# Mutating a minibinder against glycine cleavage system H protein

The target is a bacterial glycine cleavage system H protein.

Target sequence: MSIPQELYYTKDHEWLRKEGDEVVIGITRFAADQLGDVVFVELPQVEDTLQMGGTFGVVESVKAASDLFSPITGQVIATNPDLAEAPELVNEDPYGKGWMLRLKPEDPAQMDALLTAQAYTAWLETCSSFAVRFGQNLTL

Starting binder sequence: PGRFLRAVIRYIRRLLRKRPELSERQRRKFRELIRFLEENAQYLNERSEAFREAVLRRLQRILEQPGNQ

All structures and binding effects described here are computed predictions, not measurements.

## Step 1

Problem: Does R52N+R61L weaken the interaction between the starting binder and the target?

Solution: Yes, it is predicted to weaken it greatly. In helix 3, binder R52 forms salt bridges with target E42 and E60, while binder R61 has no lasting contact. The variant cannot be placed reliably on the target, plausibly because short, neutral asparagine cannot replace those bridges. The starting binder remains the reference, meaning the best design so far.

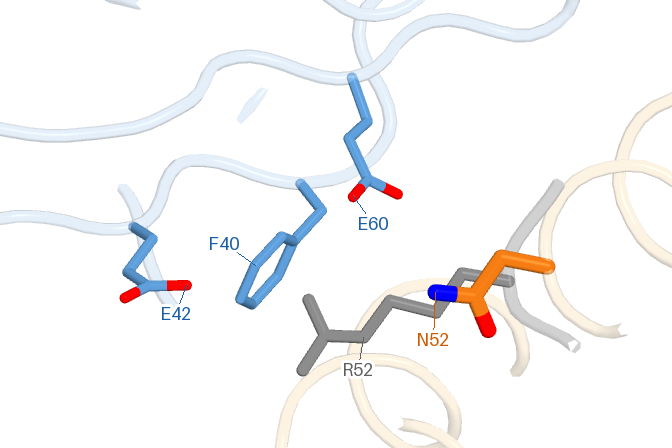
R52N, with the old side chain in gray, the new one in orange, and target F40, E42 and E60 in blue. Each close-up shows one of several predicted models, with close polar atoms joined by dashes; the text goes by what most predictions agree on, which may be fewer bonds.

## Step 2

Problem: Is E49R+E53R likely to be harmful to binding?

Solution: No, it is predicted to be highly beneficial. Both helix 3 glutamates made little or no contact. Binder R49 now rests against target V58 and pairs with target D67. Binder R53 bridges to target E60 and hydrogen-bonds to the target backbone at S61, V62 and A64. Reversing these charges probably suits the acidic surface, although their contributions cannot be separated. The variant becomes the reference.

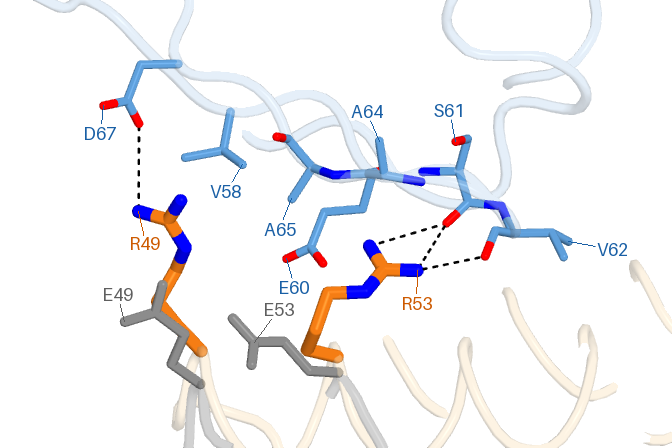
E49R+E53R beside target V58, E60, S61, V62, A64 and D67.

## Step 3

Problem: True or false: A7T+R14W strengthens binding to the target.

Solution: False; modelled binding gets weaker. In helix 1, binder T7 gains a hydrogen bond to the backbone of target V39 and touches target P87. However, tryptophan loses the contact of binder R14 with target E88 and its salt bridge to target E92. Binder R53 also loses its bridge to target E60. The lost charge pairs may outweigh the gains, and the reference stands.

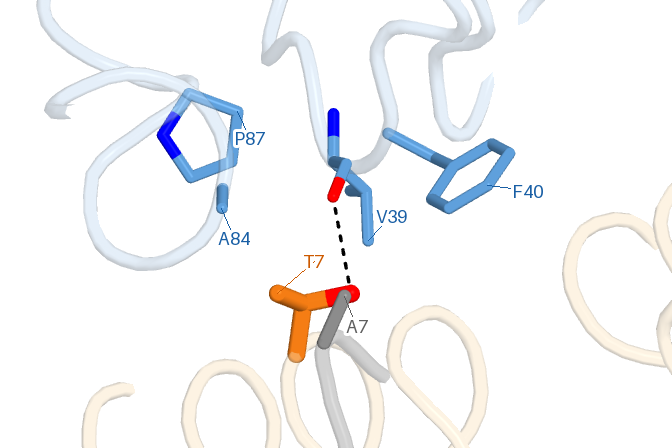
A7T beside target V39, F40, A84 and P87.

## Step 4

Problem: What's the binding verdict on R10L+L59V?

Solution: Favorable: stronger predicted binding. In helix 1, binder L10 still lies against target E85 but gives up arginine's hydrogen bonds to the target backbone at A84 and E85. In helix 3, binder V59 meets target V62, which leucine was not steadily touching, and binder Q60 reaches target K63. A better fit against this target loop may explain the gain. Both mutations enter the reference.

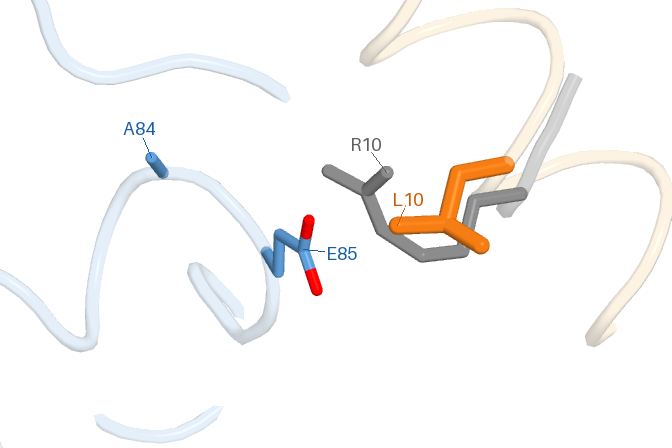
R10L beside target A84 and E85.

## Step 5

Problem: Does R14E+R53K weaken the interaction?

Solution: Yes, the computed interaction is far weaker. Binder E14 loses the salt bridge to target E88 and brings negative charge toward an acidic patch. Binder K53 stays positive yet holds neither target E60 nor the nearby backbone. This suggests that the site needs arginine's branched array of hydrogen-bond donors, though either mutation could drive the loss. Neither is kept.

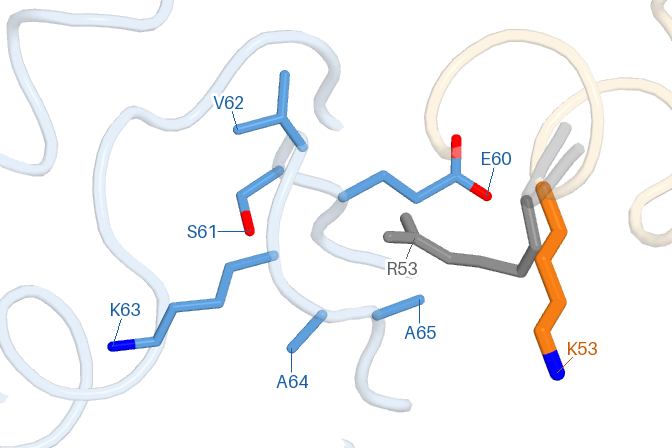
R53K beside the target stretch from E60 to A65.

## Step 6

Problem: Is L10N+R57F likely to be harmful to binding?

Solution: No, it is expected to be neutral. Binder N10 replaces leucine's packing against target E85 with a hydrogen bond to the same residue, perhaps an even trade. In helix 3, binder R57 only grazed target V62, so little is lost when phenylalanine finds no partner. The reference is unchanged.

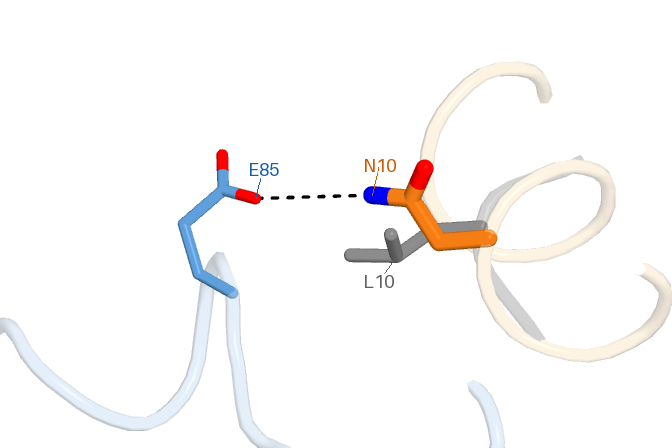
L10N beside target E85.

## Step 7

Problem: True or false: L10R+R49P strengthens binding to the target.

Solution: False; predicted binding is essentially unchanged. Binder R10 keeps the contact with target E85 and adds a hydrogen bond to the backbone of target A84. Binder P49 forfeits the salt bridge to target D67. These effects may cancel, or both may be small. The reference stays.

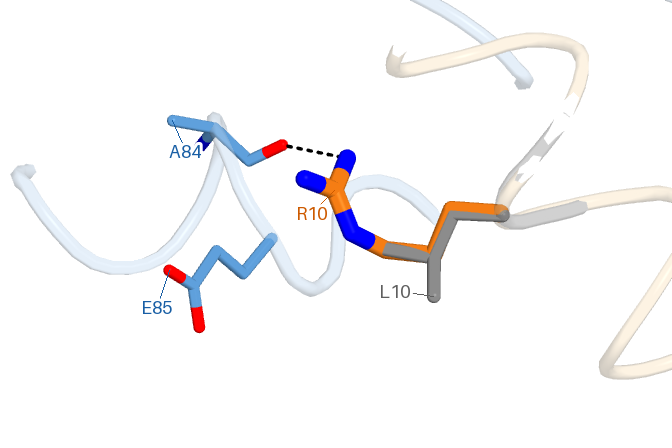
L10R beside target A84 and E85.

## Step 8

Problem: What's the binding verdict on R52K+V59L?

Solution: Unfavorable: weaker modelled binding. Binder K52 still lies against target F40 and E60, but it bridges only to target E42, whereas arginine's broader charged group engaged both glutamates. Binder L59 loses target V62, and binder Q60 loses target K63, undoing the contacts gained in step 4. Either mutation may be responsible, and neither is carried forward.

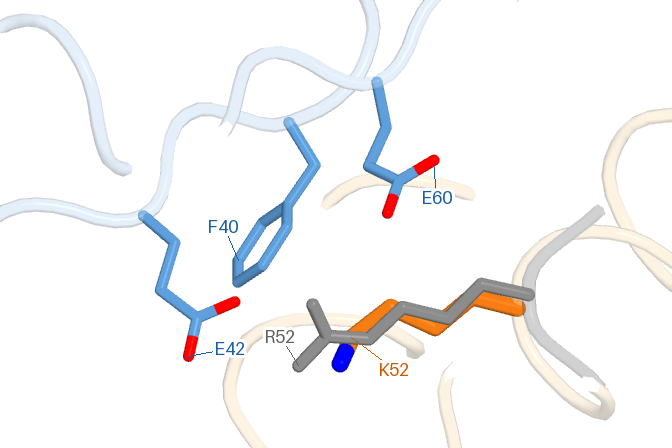
R52K beside target F40, E42 and E60.

## Step 9

Problem: Does R53F+R57Y weaken the interaction?

Solution: Yes, the prediction is a much weaker interaction. Neither aromatic side chain makes a lasting contact. Phenylalanine has no charge or side-chain donors to replace the bonds from binder R53 to target E60 and the backbone of target S61, V62 and A64. Since an aromatic residue at binder position 57 was tolerated in step 6, R53F is the likelier cause. The reference holds.

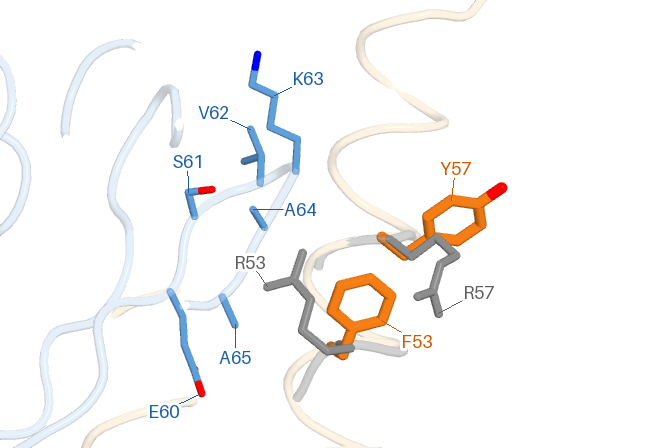
R53F+R57Y beside the target stretch from E60 to A65.

## Step 10

Problem: Is R14H+R52Q likely to be harmful to binding?

Solution: Yes, it is predicted to be very harmful. In the reference, binder R14 pairs with target E88, and binder R52 with target E42 and E60. Glutamine is neutral and histidine mostly so, which probably removes charged anchors from both contacting helices. The variant has no dependable bound arrangement from which to read new contacts, and it is set aside.

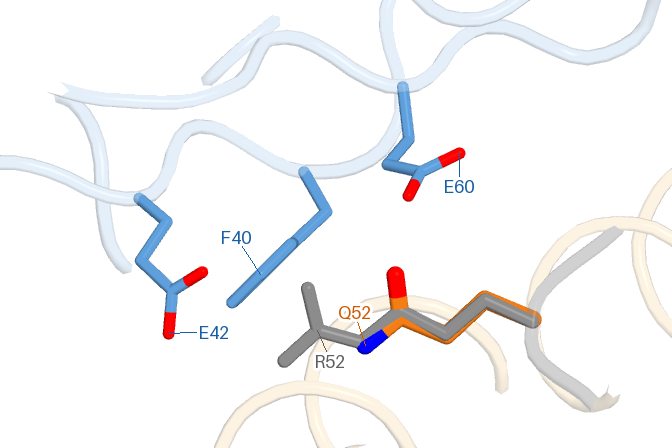
R52Q, with the variant laid onto the reference pose, beside target F40, E42 and E60.

## Step 11

Problem: True or false: L56P+R57Y strengthens binding to the target.

Solution: False; computed binding gets far weaker. Binder L56 sits against target V39 and E60, while binder R57 only brushes target V62. Proline removes leucine's bulk and lacks the backbone NH that a helix uses, so it may also distort helix 3. This remains an inference, because the variant's position on the target is uncertain. The reference is retained.

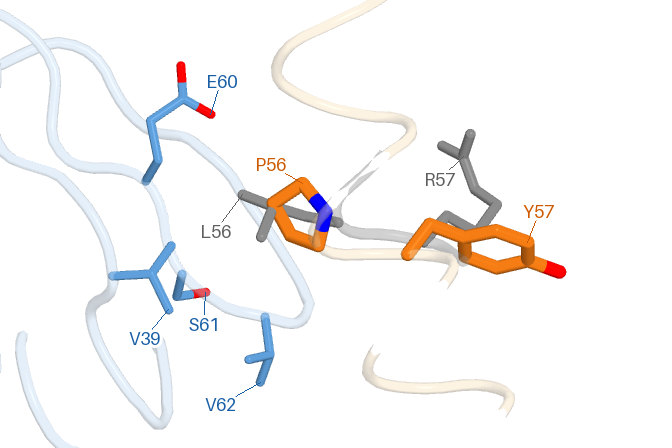
L56P+R57Y beside target V39, E60, S61 and V62.

## Step 12

Problem: What's the binding verdict on P1M+L10R?

Solution: Favorable: binding is predicted to strengthen. Binder position 1, in the terminal loop, has no stable contact before or after, and binder R10 touches target E85 as leucine did. Elsewhere, binder A7 gains target V39, and binder R14 adds packing against target E88 and a bridge to target E92, while binder R19 loses its bridge to target D37.

Added positive charge may help, but step 4 improved while removing this same arginine, and the mutated residues' own contacts do not explain the result. The variant becomes the reference.

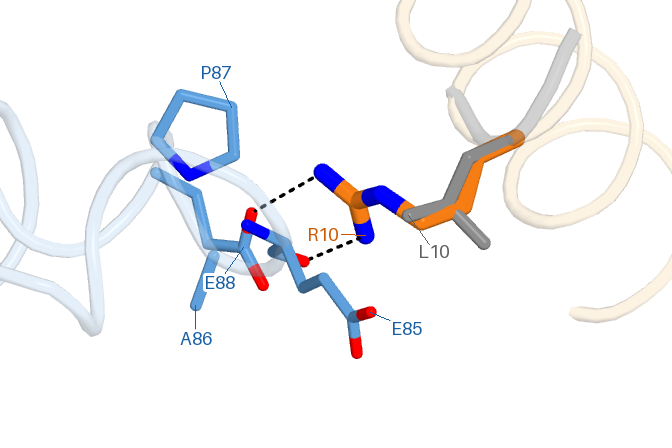
L10R beside target E85, A86, P87 and E88.

## Step 13

Problem: Does E24R+R61E weaken the interaction?

Solution: No, the modelled interaction is essentially unaffected. Binder positions 24, in helix 2, and 61, in helix 3, hold no target residue in either form, and the net charge is preserved. Binder R49 and R52 lose their packing against target V58 and F40, respectively, apparently at little cost. The reference does not change.

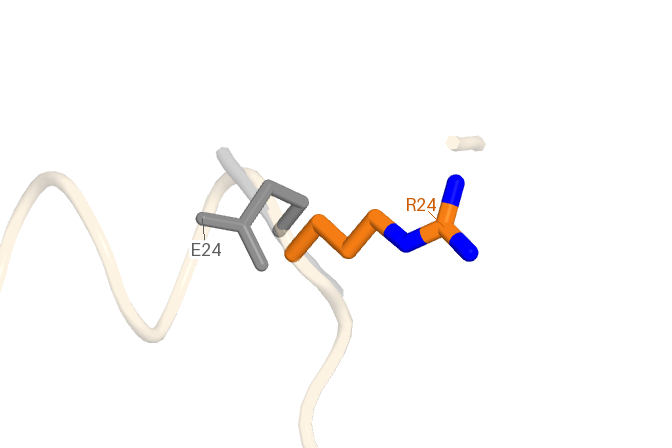
E24R, with no target residue close enough to be drawn.

## Step 14

Problem: Is R3Y+Y11L likely to be harmful to binding?

Solution: Yes, severe harm is expected. Binder Y11 hydrogen-bonds to target D37 and nestles against target D37, V39 and V62. Leucine, with neither ring nor hydroxyl, keeps only the packing against target D37. Binder position 3, also in helix 1, moves from target F40 to A84 and E85. Several neighbors change or lose partners too, suggesting that the helix shifts to a poorer fit. Both mutations are dropped.

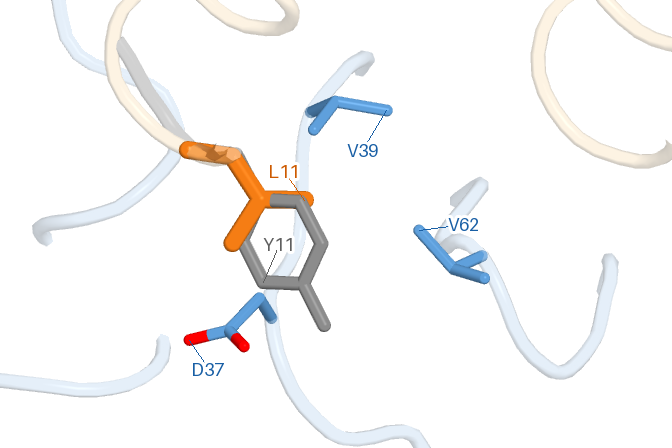
Y11L, with the old binder laid onto the new pose, beside target D37, V39 and V62.

## Step 15

Problem: True or false: R3H+F4S strengthens binding to the target.

Solution: False; predicted binding falls sharply. In helix 1, binder R3 and F4 both lean on target F40. Histidine loses that contact, and serine keeps it with far less nonpolar surface to offer. Binder R49 and R52 also lose their bridges to target D67 and E42, although other bridges form. Poorer burial of the target's aromatic ring is a plausible cause. The reference stands.

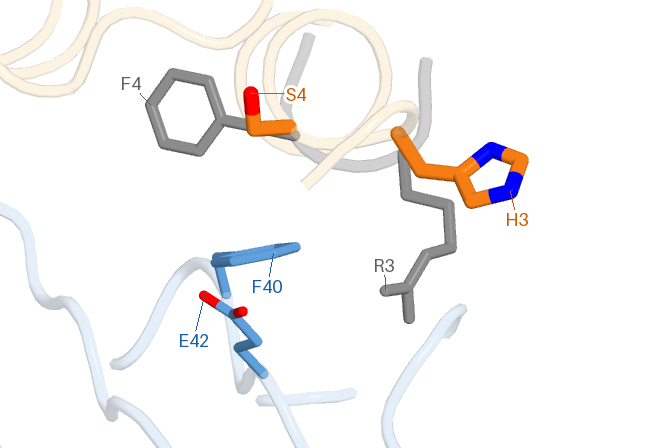
R3H+F4S beside target F40 and E42.

## Step 16

Problem: What's the binding verdict on R3F+R53N?

Solution: Unfavorable: much weaker computed binding. Binder position 3 leaves target F40 for A84, and binder A7 loses target V39 and F40. Binder N53 keeps none of arginine's contacts with target E60 and the adjoining loop. Asparagine can donate hydrogen bonds, but it is uncharged and probably too short here. Both mutations may contribute, and neither is kept.

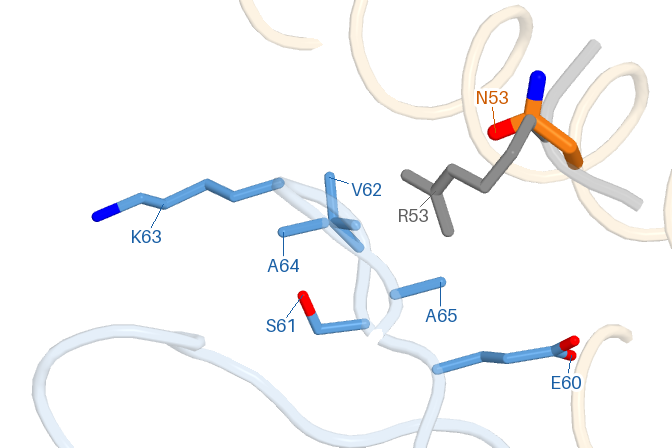
R53N beside the target stretch from E60 to A65.

## What this target wants from a binder

The best design overall is the reference from step 12. It differs from the start by P1M+E49R+E53R+L59V and is predicted to bind far better.

Final binder sequence: MGRFLRAVIRYIRRLLRKRPELSERQRRKFRELIRFLEENAQYLNERSRAFRRAVLRRVQRILEQPGNQ

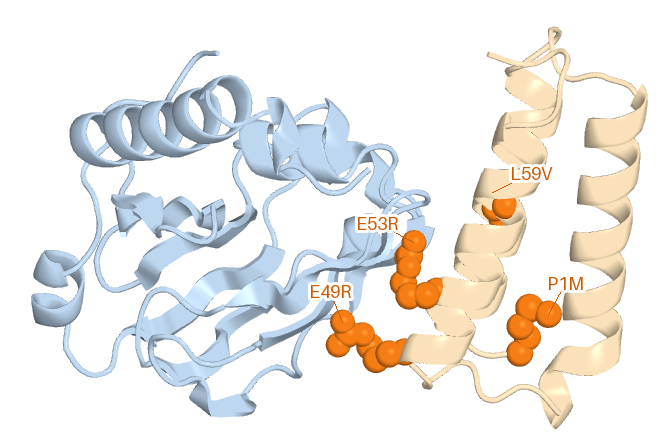
The final complex, with the target in pale blue, the binder in pale orange, and side chains that differ from the start as orange spheres.

The predictions favor arginines facing the target's acidic residues, around a nonpolar center. Because mutations come in pairs, individual roles are inferred. In helix 3, the strongest case is for binder R53, which holds target E60 and the adjoining loop backbone, and binder R52, which pairs with target E42. In helix 1, binder R14 engages target E88 and E92. The bridge from binder R49 to target D67 appears less essential.

At the center, the predictions favor aromatic binder F4 and long R3 against target F40, small binder A7 against target V39 and F40, and aliphatic binder L56 against target V39. Binder Y11 supplies both a ring for target V39 and V62 and a hydroxyl for target D37. Valine may suit binder position 59 better than leucine, though it has no steady contact in the final complex. Binder position 10 accepts arginine, leucine or asparagine.

The changes to avoid, on these predictions, are acidic residues facing the target's acidic patches, proline at binder position 56, and smaller side chains in place of binder F4 or Y11. Replacing binder R3, R14, R52 or R53 is also disfavored, even with lysine at the last two.